User: The target is V-type ATP synthase subunit F from a Clostridiales bacterium.

Target sequence: MYRIGVIGDYDSICGFSALGMDIFPADDAEQAKKKLRELDNDEYGIVYVTEPLIMKMPEEYERFKSKTIPAVIAIPSTQGSGGFALEAIRNYVKQAVGSDIIFGDK

Starting binder: GVVRVRVEEIDDDRIRIITELEDDDEVRRIIIDFEGDKDNPKGAYKMRIRGKSESDSFGESVRRLRKIADVEVEEEDGEVELEVDFFDADDDQ

Here is the predicted structure of the unmutated complex.
Amino acid sequence: MYRIGVIGDYDSICGFSALGMDIFPADDAEQAKKKLRELDNDEYGIVYVTEPLIMKMPEEYERFKSKTIPAVIAIPSTQGSGGFALEAIRNYVKQAVGSDIIFGDK
Amino acid sequence: GVVRVRVEEIDDDRIRIITELEDDDEVRRIIIDFEGDKDNPKGAYKMRIRGKSESDSFGESVRRLRKIADVEVEEEDGEVELEVDFFDADDDQ
């Protein structure tokens, strides 16, 4: 079974661990990039990343958009998120998934 | 294994992300809703997470989250739903 990872500031991501997701606190883009590369393995099917970190690592994010797994999906951060962040996240997610997307190895 | 991700646009302020992880005969399903407030674009958002209840750290996670959010927990039929209403950031930030 694939695992689910979450990268971001602790306050934004700590709640996901309540549902058995692996959380990986990251305070800046360098930490986030390093962790995302470590999760680019056969264990993780999806990694959620807070939107402010994605904005600071656009090239790394683009690299993962072309991959089948892990899927990288933007989520809000409590740091300056609000309605602007949700619109940006909606756009990232719609670009990544469209209506429905199936990822997987054969 | 197969990963399916869907997004449903509930309205302009809400998105729902549905993730299914499927491996052989096992399916894990996570539903995450995010709701913002376009009238307060730098304000807090609401989050709802629903999935199978499996975490050794569940109580600690909820306790920590309640320092920054109103949290309601519902358990039903082996699934858990967290409704998280994050407090607004300090008003001068």

Advisor: All structures and outcomes here are computed predictions, untested by experiment.

User: Round 1 changes the binder's arginine 6 to glutamine, leucine 21 to aspartate, arginine 50 to methionine and phenylalanine 86 to leucine. Leu21 rests against target Tyr2 and Ile4, and Phe86 against Thr78. What happens?

Advisor: This is predicted to destabilize the complex greatly relative to the starting design, our reference. No reliable pose emerges. Putting a charge against hydrophobic side chains may contribute.

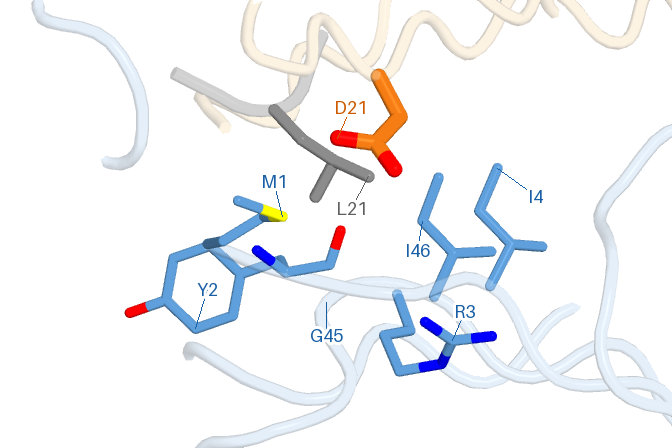
Leucine 21 (gray) to aspartate (orange), with target residues including Tyr2 and Ile4 in blue. Throughout, dashed lines are the polar contacts of just the one model drawn; some don't hold up in repeat predictions, and the text doesn't count them.

User: Round 2 changes valine 3 to isoleucine and serine 57 to lysine. Val3 contacts target Tyr2, Gly45 and Phe103; Ser57 grazes Ser17.

Advisor: Predicted stability is about unchanged, so the reference stays. Ile3 keeps target Gly45, while Lys57 has no lasting partner. Another branched hydrocarbon seems acceptable at position 3.

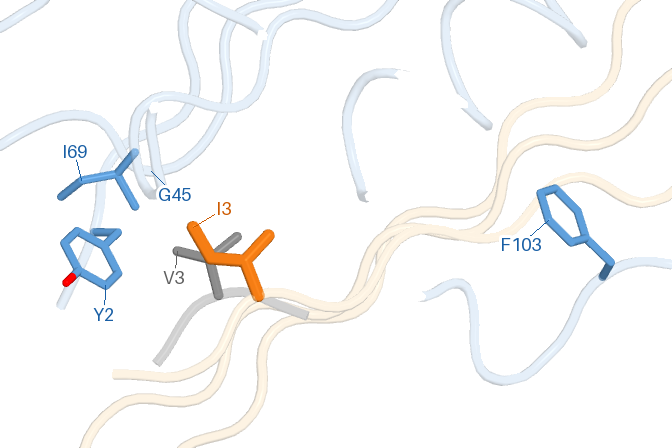
Valine 3 to isoleucine, near target Tyr2, Gly45 and Phe103.

User: What about round 3, aspartate 23 to serine and arginine 50 to phenylalanine? Asp23 hydrogen-bonds to target Met1's backbone; Arg50 brushes Leu19.

Advisor: The pair is predicted to destabilize the complex severely, leaving the binder's placement uncertain. Losing aspartate's hydrogen bond could matter.

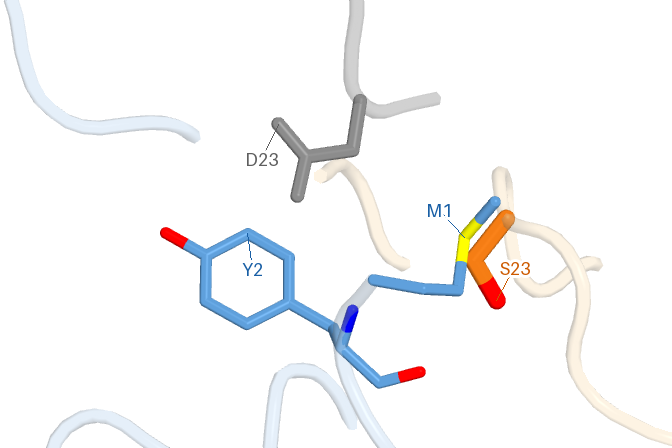
Aspartate 23 to serine, overlaid on the reference pose beside target Met1 and Tyr2.

User: Round 4 changes isoleucine 15 to lysine, arginine 28 to tyrosine, isoleucine 49 to leucine and leucine 82 to isoleucine. Ile15 meets target Arg90, Arg28 bonds to the target backbone at Leu19 and Gly20, and Ile49 touches target Phe16 and Leu19.

Advisor: Strong destabilization is predicted, with no dependable pose. Lysine may repel target Arg90, and tyrosine cannot reproduce arginine's hydrogen bonding.

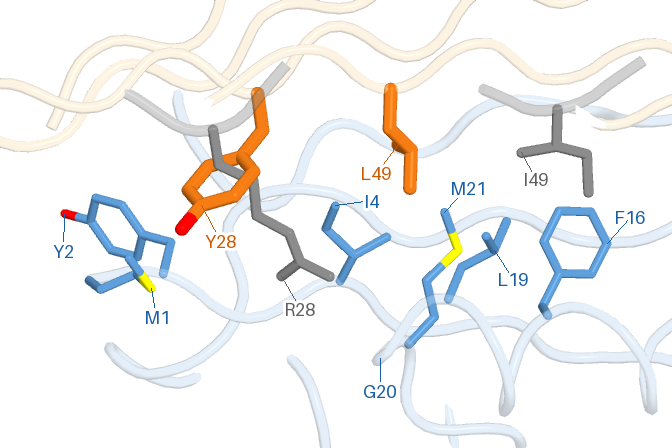
Arginine 28 to tyrosine and isoleucine 49 to leucine, near target Phe16, Leu19 and Gly20.

User: And round 5, glutamate 9 to aspartate and serine 55 to alanine? Glu9 forms a salt bridge with target Lys94; Ser55 bonds to target Ser17's backbone.

Advisor: The complex is predicted to be about as stable, and neither change is kept. Asp9 pairs with target Arg90 and Lys94, perhaps offsetting the bond Ala55 loses.

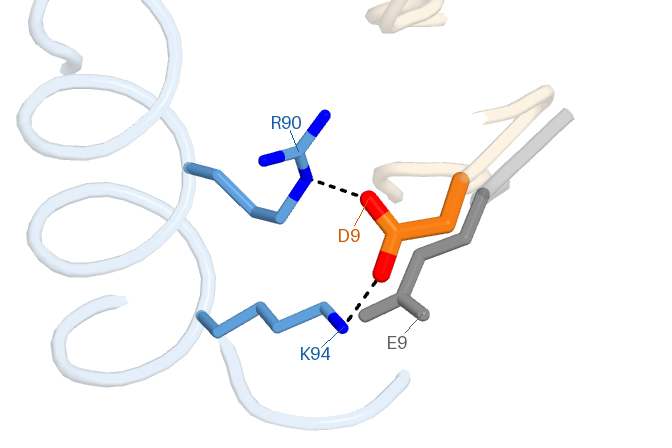
Glutamate 9 to aspartate, with target Arg90 and Lys94.

User: Round 6 changes valines 3 and 7 to methionine, glutamate 9 to tryptophan and phenylalanine 34 to leucine. Their target partners include Gly45, Val93, Lys94 and Ile75, respectively.

Advisor: These are predicted to destabilize the complex sharply, and no clear pose remains. Three larger side chains on the first strand may crowd the interface.

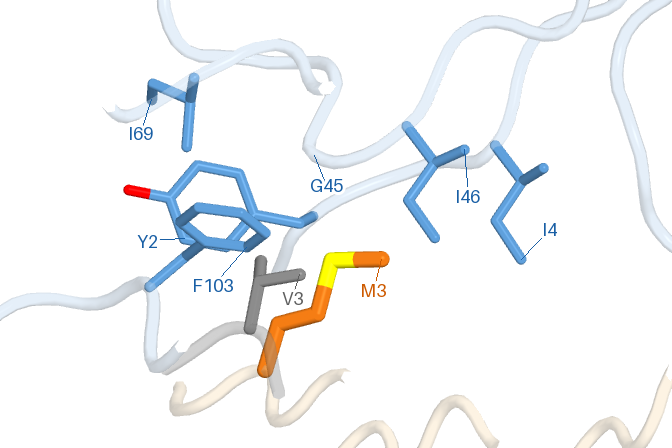
Valine 3 to methionine, near target Tyr2, Gly45 and Phe103.

User: How does round 7 fare, with isoleucine 32 and lysine 52 to tyrosine? Ile32 lies against target Phe16 and Tyr48; Lys52 skims Leu19.

Advisor: The prediction is a much less stable complex, without a trustworthy pose. Tyr32 may be too bulky beside the target's aromatic rings.

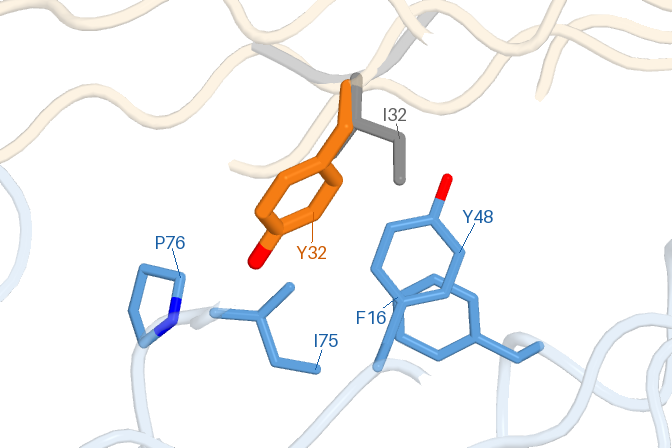
Isoleucine 32 to tyrosine, beside target Phe16 and Tyr48.

User: Round 8 changes isoleucine 17 to valine and glutamate 54 to arginine. Ile17 contacts target Ile73; Glu54 has no regular partner.

Advisor: This is predicted to stabilize the complex and becomes the reference. Val17 only grazes target Tyr48 and Ile73, and Arg54 brushes Ala18 and Leu19. Binder Ser55 gains hydrogen bonds to target Ala18, suggesting a better-seated loop, though neither change is tested alone.

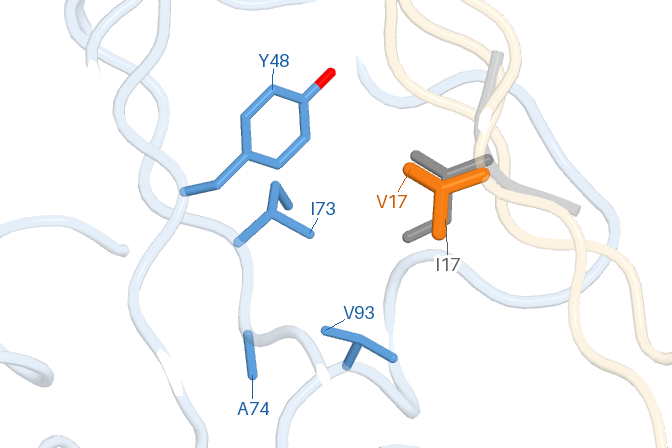
Isoleucine 17 to valine, near target Tyr48 and Ile73.

User: Round 9 changes glycine 1 to proline, valine 3 to asparagine, glutamate 9 to lysine and leucine 21 to glutamate. Their target contacts include Asp105, Ile69, Arg90 and Ile4, respectively.

Advisor: Together they are predicted to destabilize the complex greatly, leaving the pose unresolved. Positions 3 and 21 probably suit polar groups poorly, and Lys9 may repel target Arg90.

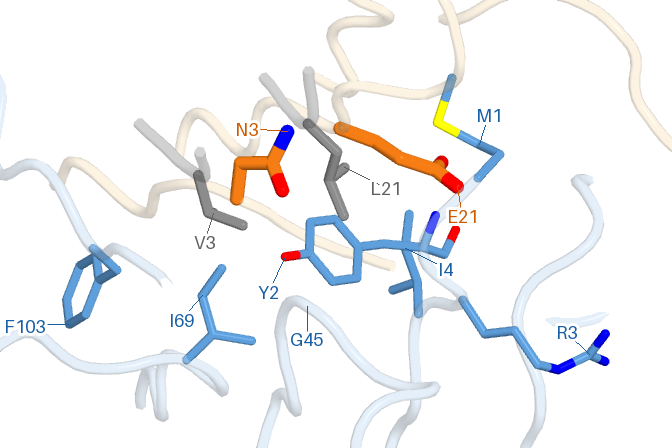
Valine 3 to asparagine and leucine 21 to glutamate, overlaid on the reference pose near target Ile4 and Ile69.

User: What of round 10, glutamate 20 to aspartate and glycine 51 to alanine? Glu20 has no consistent contact, and Gly51 scarcely reaches target Leu19.

Advisor: A large destabilization is predicted. Contacts at both positions stay similar, but the binder shifts, losing its hold on target Ile69, Ile73 and Asp100. The local contacts do not explain why.

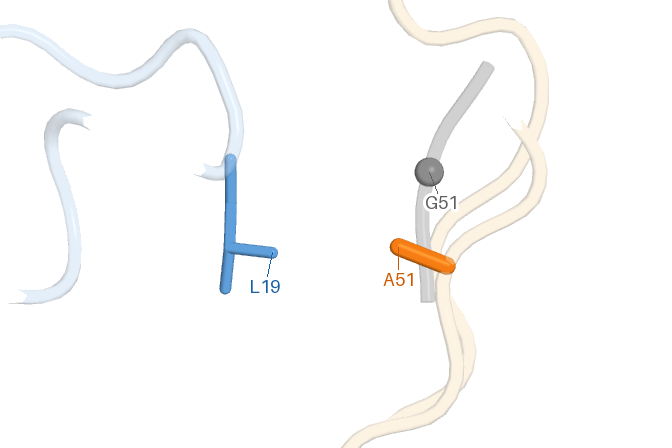
Glycine 51 to alanine, beside target Leu19.

User: Round 11 changes arginine 14 to glycine, isoleucine 32 to threonine, proline 41 to glutamate and phenylalanine 58 to methionine. Ile32 meets target Phe16 and Tyr48, Pro41's backbone bonds to Ser81 and Gly82, and Phe58 covers Ala18.

Advisor: The set is predicted to destabilize the complex heavily. In a shifted pose, Gly14 and Glu41 lack partners, Thr32 hardly reaches target Tyr48, and Met58 moves to Leu19. Reduced hydrophobic packing at position 32 is one plausible cause.

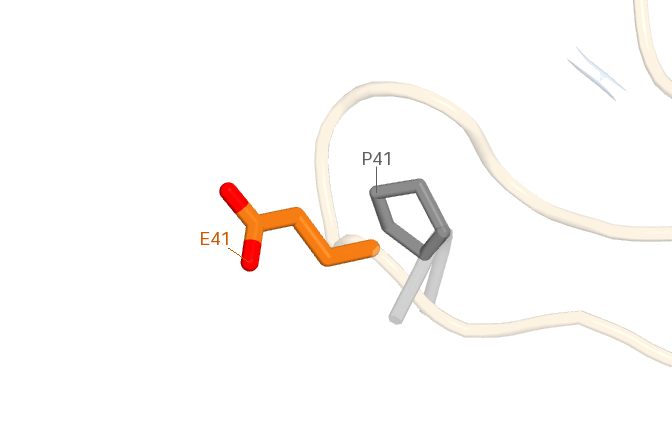
Proline 41 to glutamate, with the old binder overlaid on the new pose and no target residue close enough to draw.

User: And round 12, proline 41 to tryptophan and tyrosine 45 to leucine? Pro41 has those same bonds; Tyr45 lies along target Pro76, Ser77 and Thr78, bonding to Pro76's backbone.

Advisor: Predicted stability falls steeply. Trp41 touches target Pro76, Ser81 and Leu86, while Leu45 keeps only Pro76. The new packing apparently cannot replace the lost hydrogen bonds and tyrosine's broad contact.

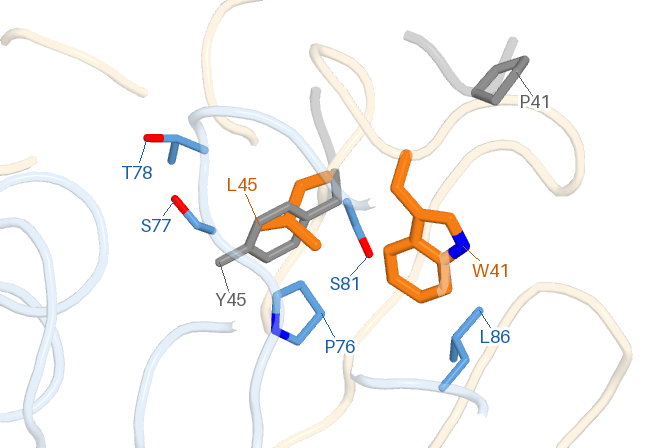
Proline 41 to tryptophan and tyrosine 45 to leucine near target Pro76 and Ser81, with the old binder overlaid on the new pose.

User: Round 13 changes valine 3 to threonine and phenylalanine 34 to methionine. Val3 sits against target Gly45 and Ile69, and Phe34 against Ile75 and Pro76.

Advisor: The pair is predicted to destabilize the complex strongly, with no credible pose. Threonine resembles valine in shape, so its hydroxyl may be the liability, although Met34 could contribute.

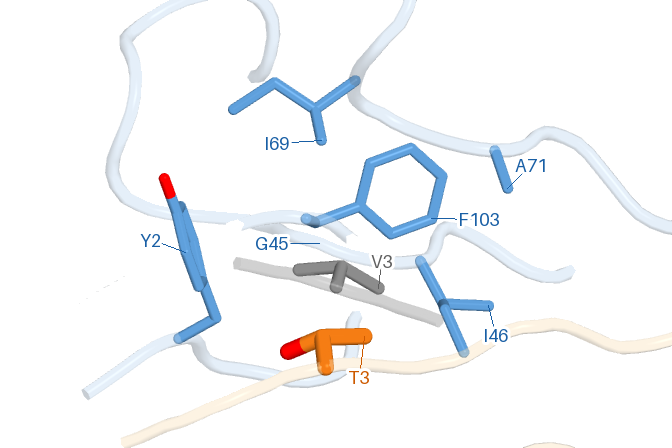
Valine 3 to threonine, near target Gly45, Ile69 and Phe103.

User: Round 14 changes glutamate 9 to glutamine, valine 17 to isoleucine, lysine 52 to proline and serine 57 to asparagine. Glu9 pairs with target Arg90, Val17 grazes Tyr48 and Ile73, Ser57 brushes Ser17, and Lys52 lacks a partner.

Advisor: These are predicted to stabilize the complex, and all enter the reference. Gln9 now contacts target Val93, and the restored Ile17 meets Tyr92; Pro52 and Asn57 add no contacts. Better packing against that target helix may explain the gain, but no single change can be credited.

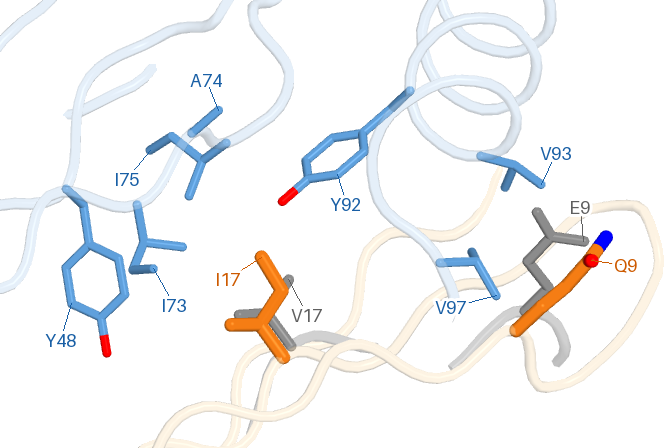
Valine 17 to isoleucine and glutamate 9 to glutamine, near target Tyr92 and Val93.

User: Round 15 changes arginine 4 to isoleucine, aspartate 12 to proline, phenylalanine 34 to glycine and arginine 54 to lysine. Arg4 touches target Ile102, and Phe34 meets Ile75, Pro76 and Ile89; the others make little contact.

Advisor: Predicted stability holds roughly level, so the reference stands. Ile4 contacts target Asp100, Pro12's backbone bonds to Arg90, and Gly34 just reaches Pro76. New contacts may compensate for the missing ring.

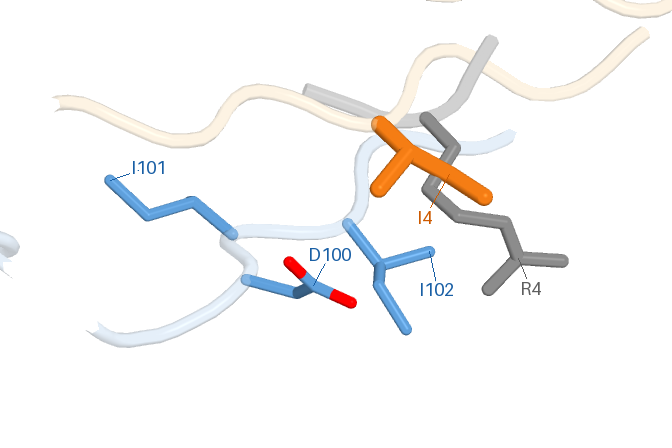
Arginine 4 to isoleucine, beside target Asp100, Ile101 and Ile102.

User: Round 16 changes arginine 6 to glutamate, arginine 28 to asparagine, tyrosine 45 to phenylalanine and serine 55 to proline. Arg6 skims target Asp100, Tyr45 covers Pro76 through Thr78, and Arg28 and Ser55 bond to the target backbone.

Advisor: Major destabilization is predicted, and the pose is uncertain. Glu6 may repel target Asp100, while Pro55 cannot donate hydrogen bonds.

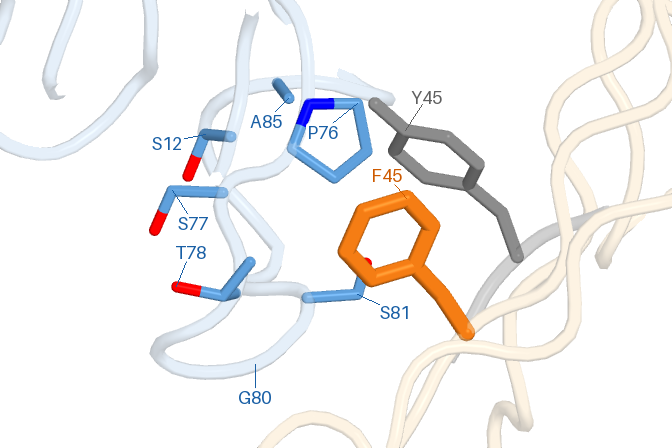
Tyrosine 45 to phenylalanine, near target Pro76, Ser77 and Thr78.

User: Round 17 changes valine 3 to phenylalanine, aspartate 23 to arginine, and serine 61 and valine 62 to tyrosine. Val3 contacts target Gly45 and Ile69, Asp23 touches Met1, Ser61 bonds to Ser17, and Val62 grazes Ala18.

Advisor: This is predicted to destabilize the complex severely, with no reliable placement. The four larger side chains probably crowd closely fitting surfaces.

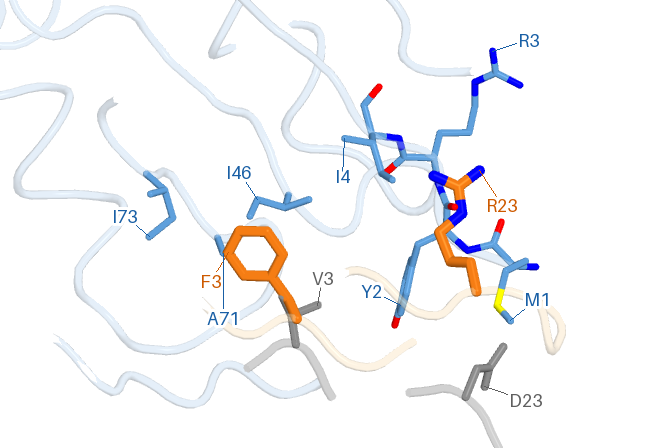
Valine 3 to phenylalanine and aspartate 23 to arginine, overlaid on the reference pose near target Met1, Tyr2 and Ile46.

User: Which design is best overall?

Advisor: The round 14 design, predicted to form a far more stable complex than the start. It carries glutamate 9 to glutamine, lysine 52 to proline, glutamate 54 to arginine and serine 57 to asparagine.

Final binder: GVVRVRVEQIDDDRIRIITELEDDDEVRRIIIDFEGDKDNPKGAYKMRIRGPSRSDNFGESVRRLRKIADVEVEEEDGEVELEVDFFDADDDQ

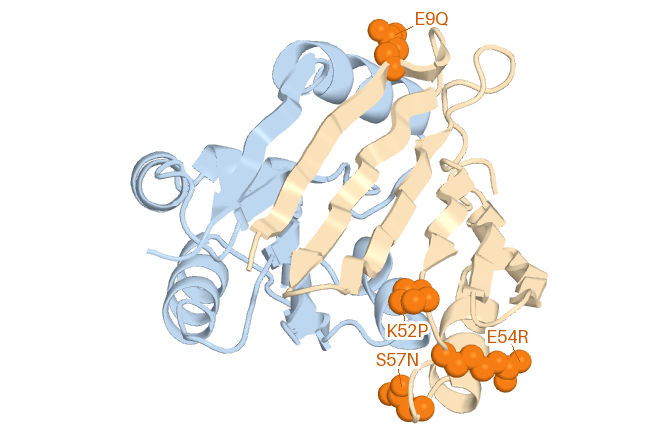
The final complex, with the target pale blue, the binder pale orange and side chains that differ from the start as orange spheres.

User: What does this target want from a binder?

Advisor: The predictions favor a first strand whose Val3, Val5 and Val7 pair with the target backbone at Phe103, Ile101 and Gly98. They also favor aliphatic side chains on hydrophobic patches: valine or isoleucine at 3, Ile15 and Ile17 against target Tyr92, Leu21 against Ile4, and Ile32 and Ile49 against Phe16. Around these, binder Tyr45 covers the target's Pro76 loop, while Arg28, Ser55 and Ser61 supply hydrogen bonds.

Binder position 9 accepts an acid or glutamine, and Phe34 and Ser55 appear replaceable in some combinations. The predictions disfavor polar or bulky residues at 3 and 32, acids at 21, and replacing Pro41 and Tyr45 together. Because changes always come in groups, each preference remains an inference.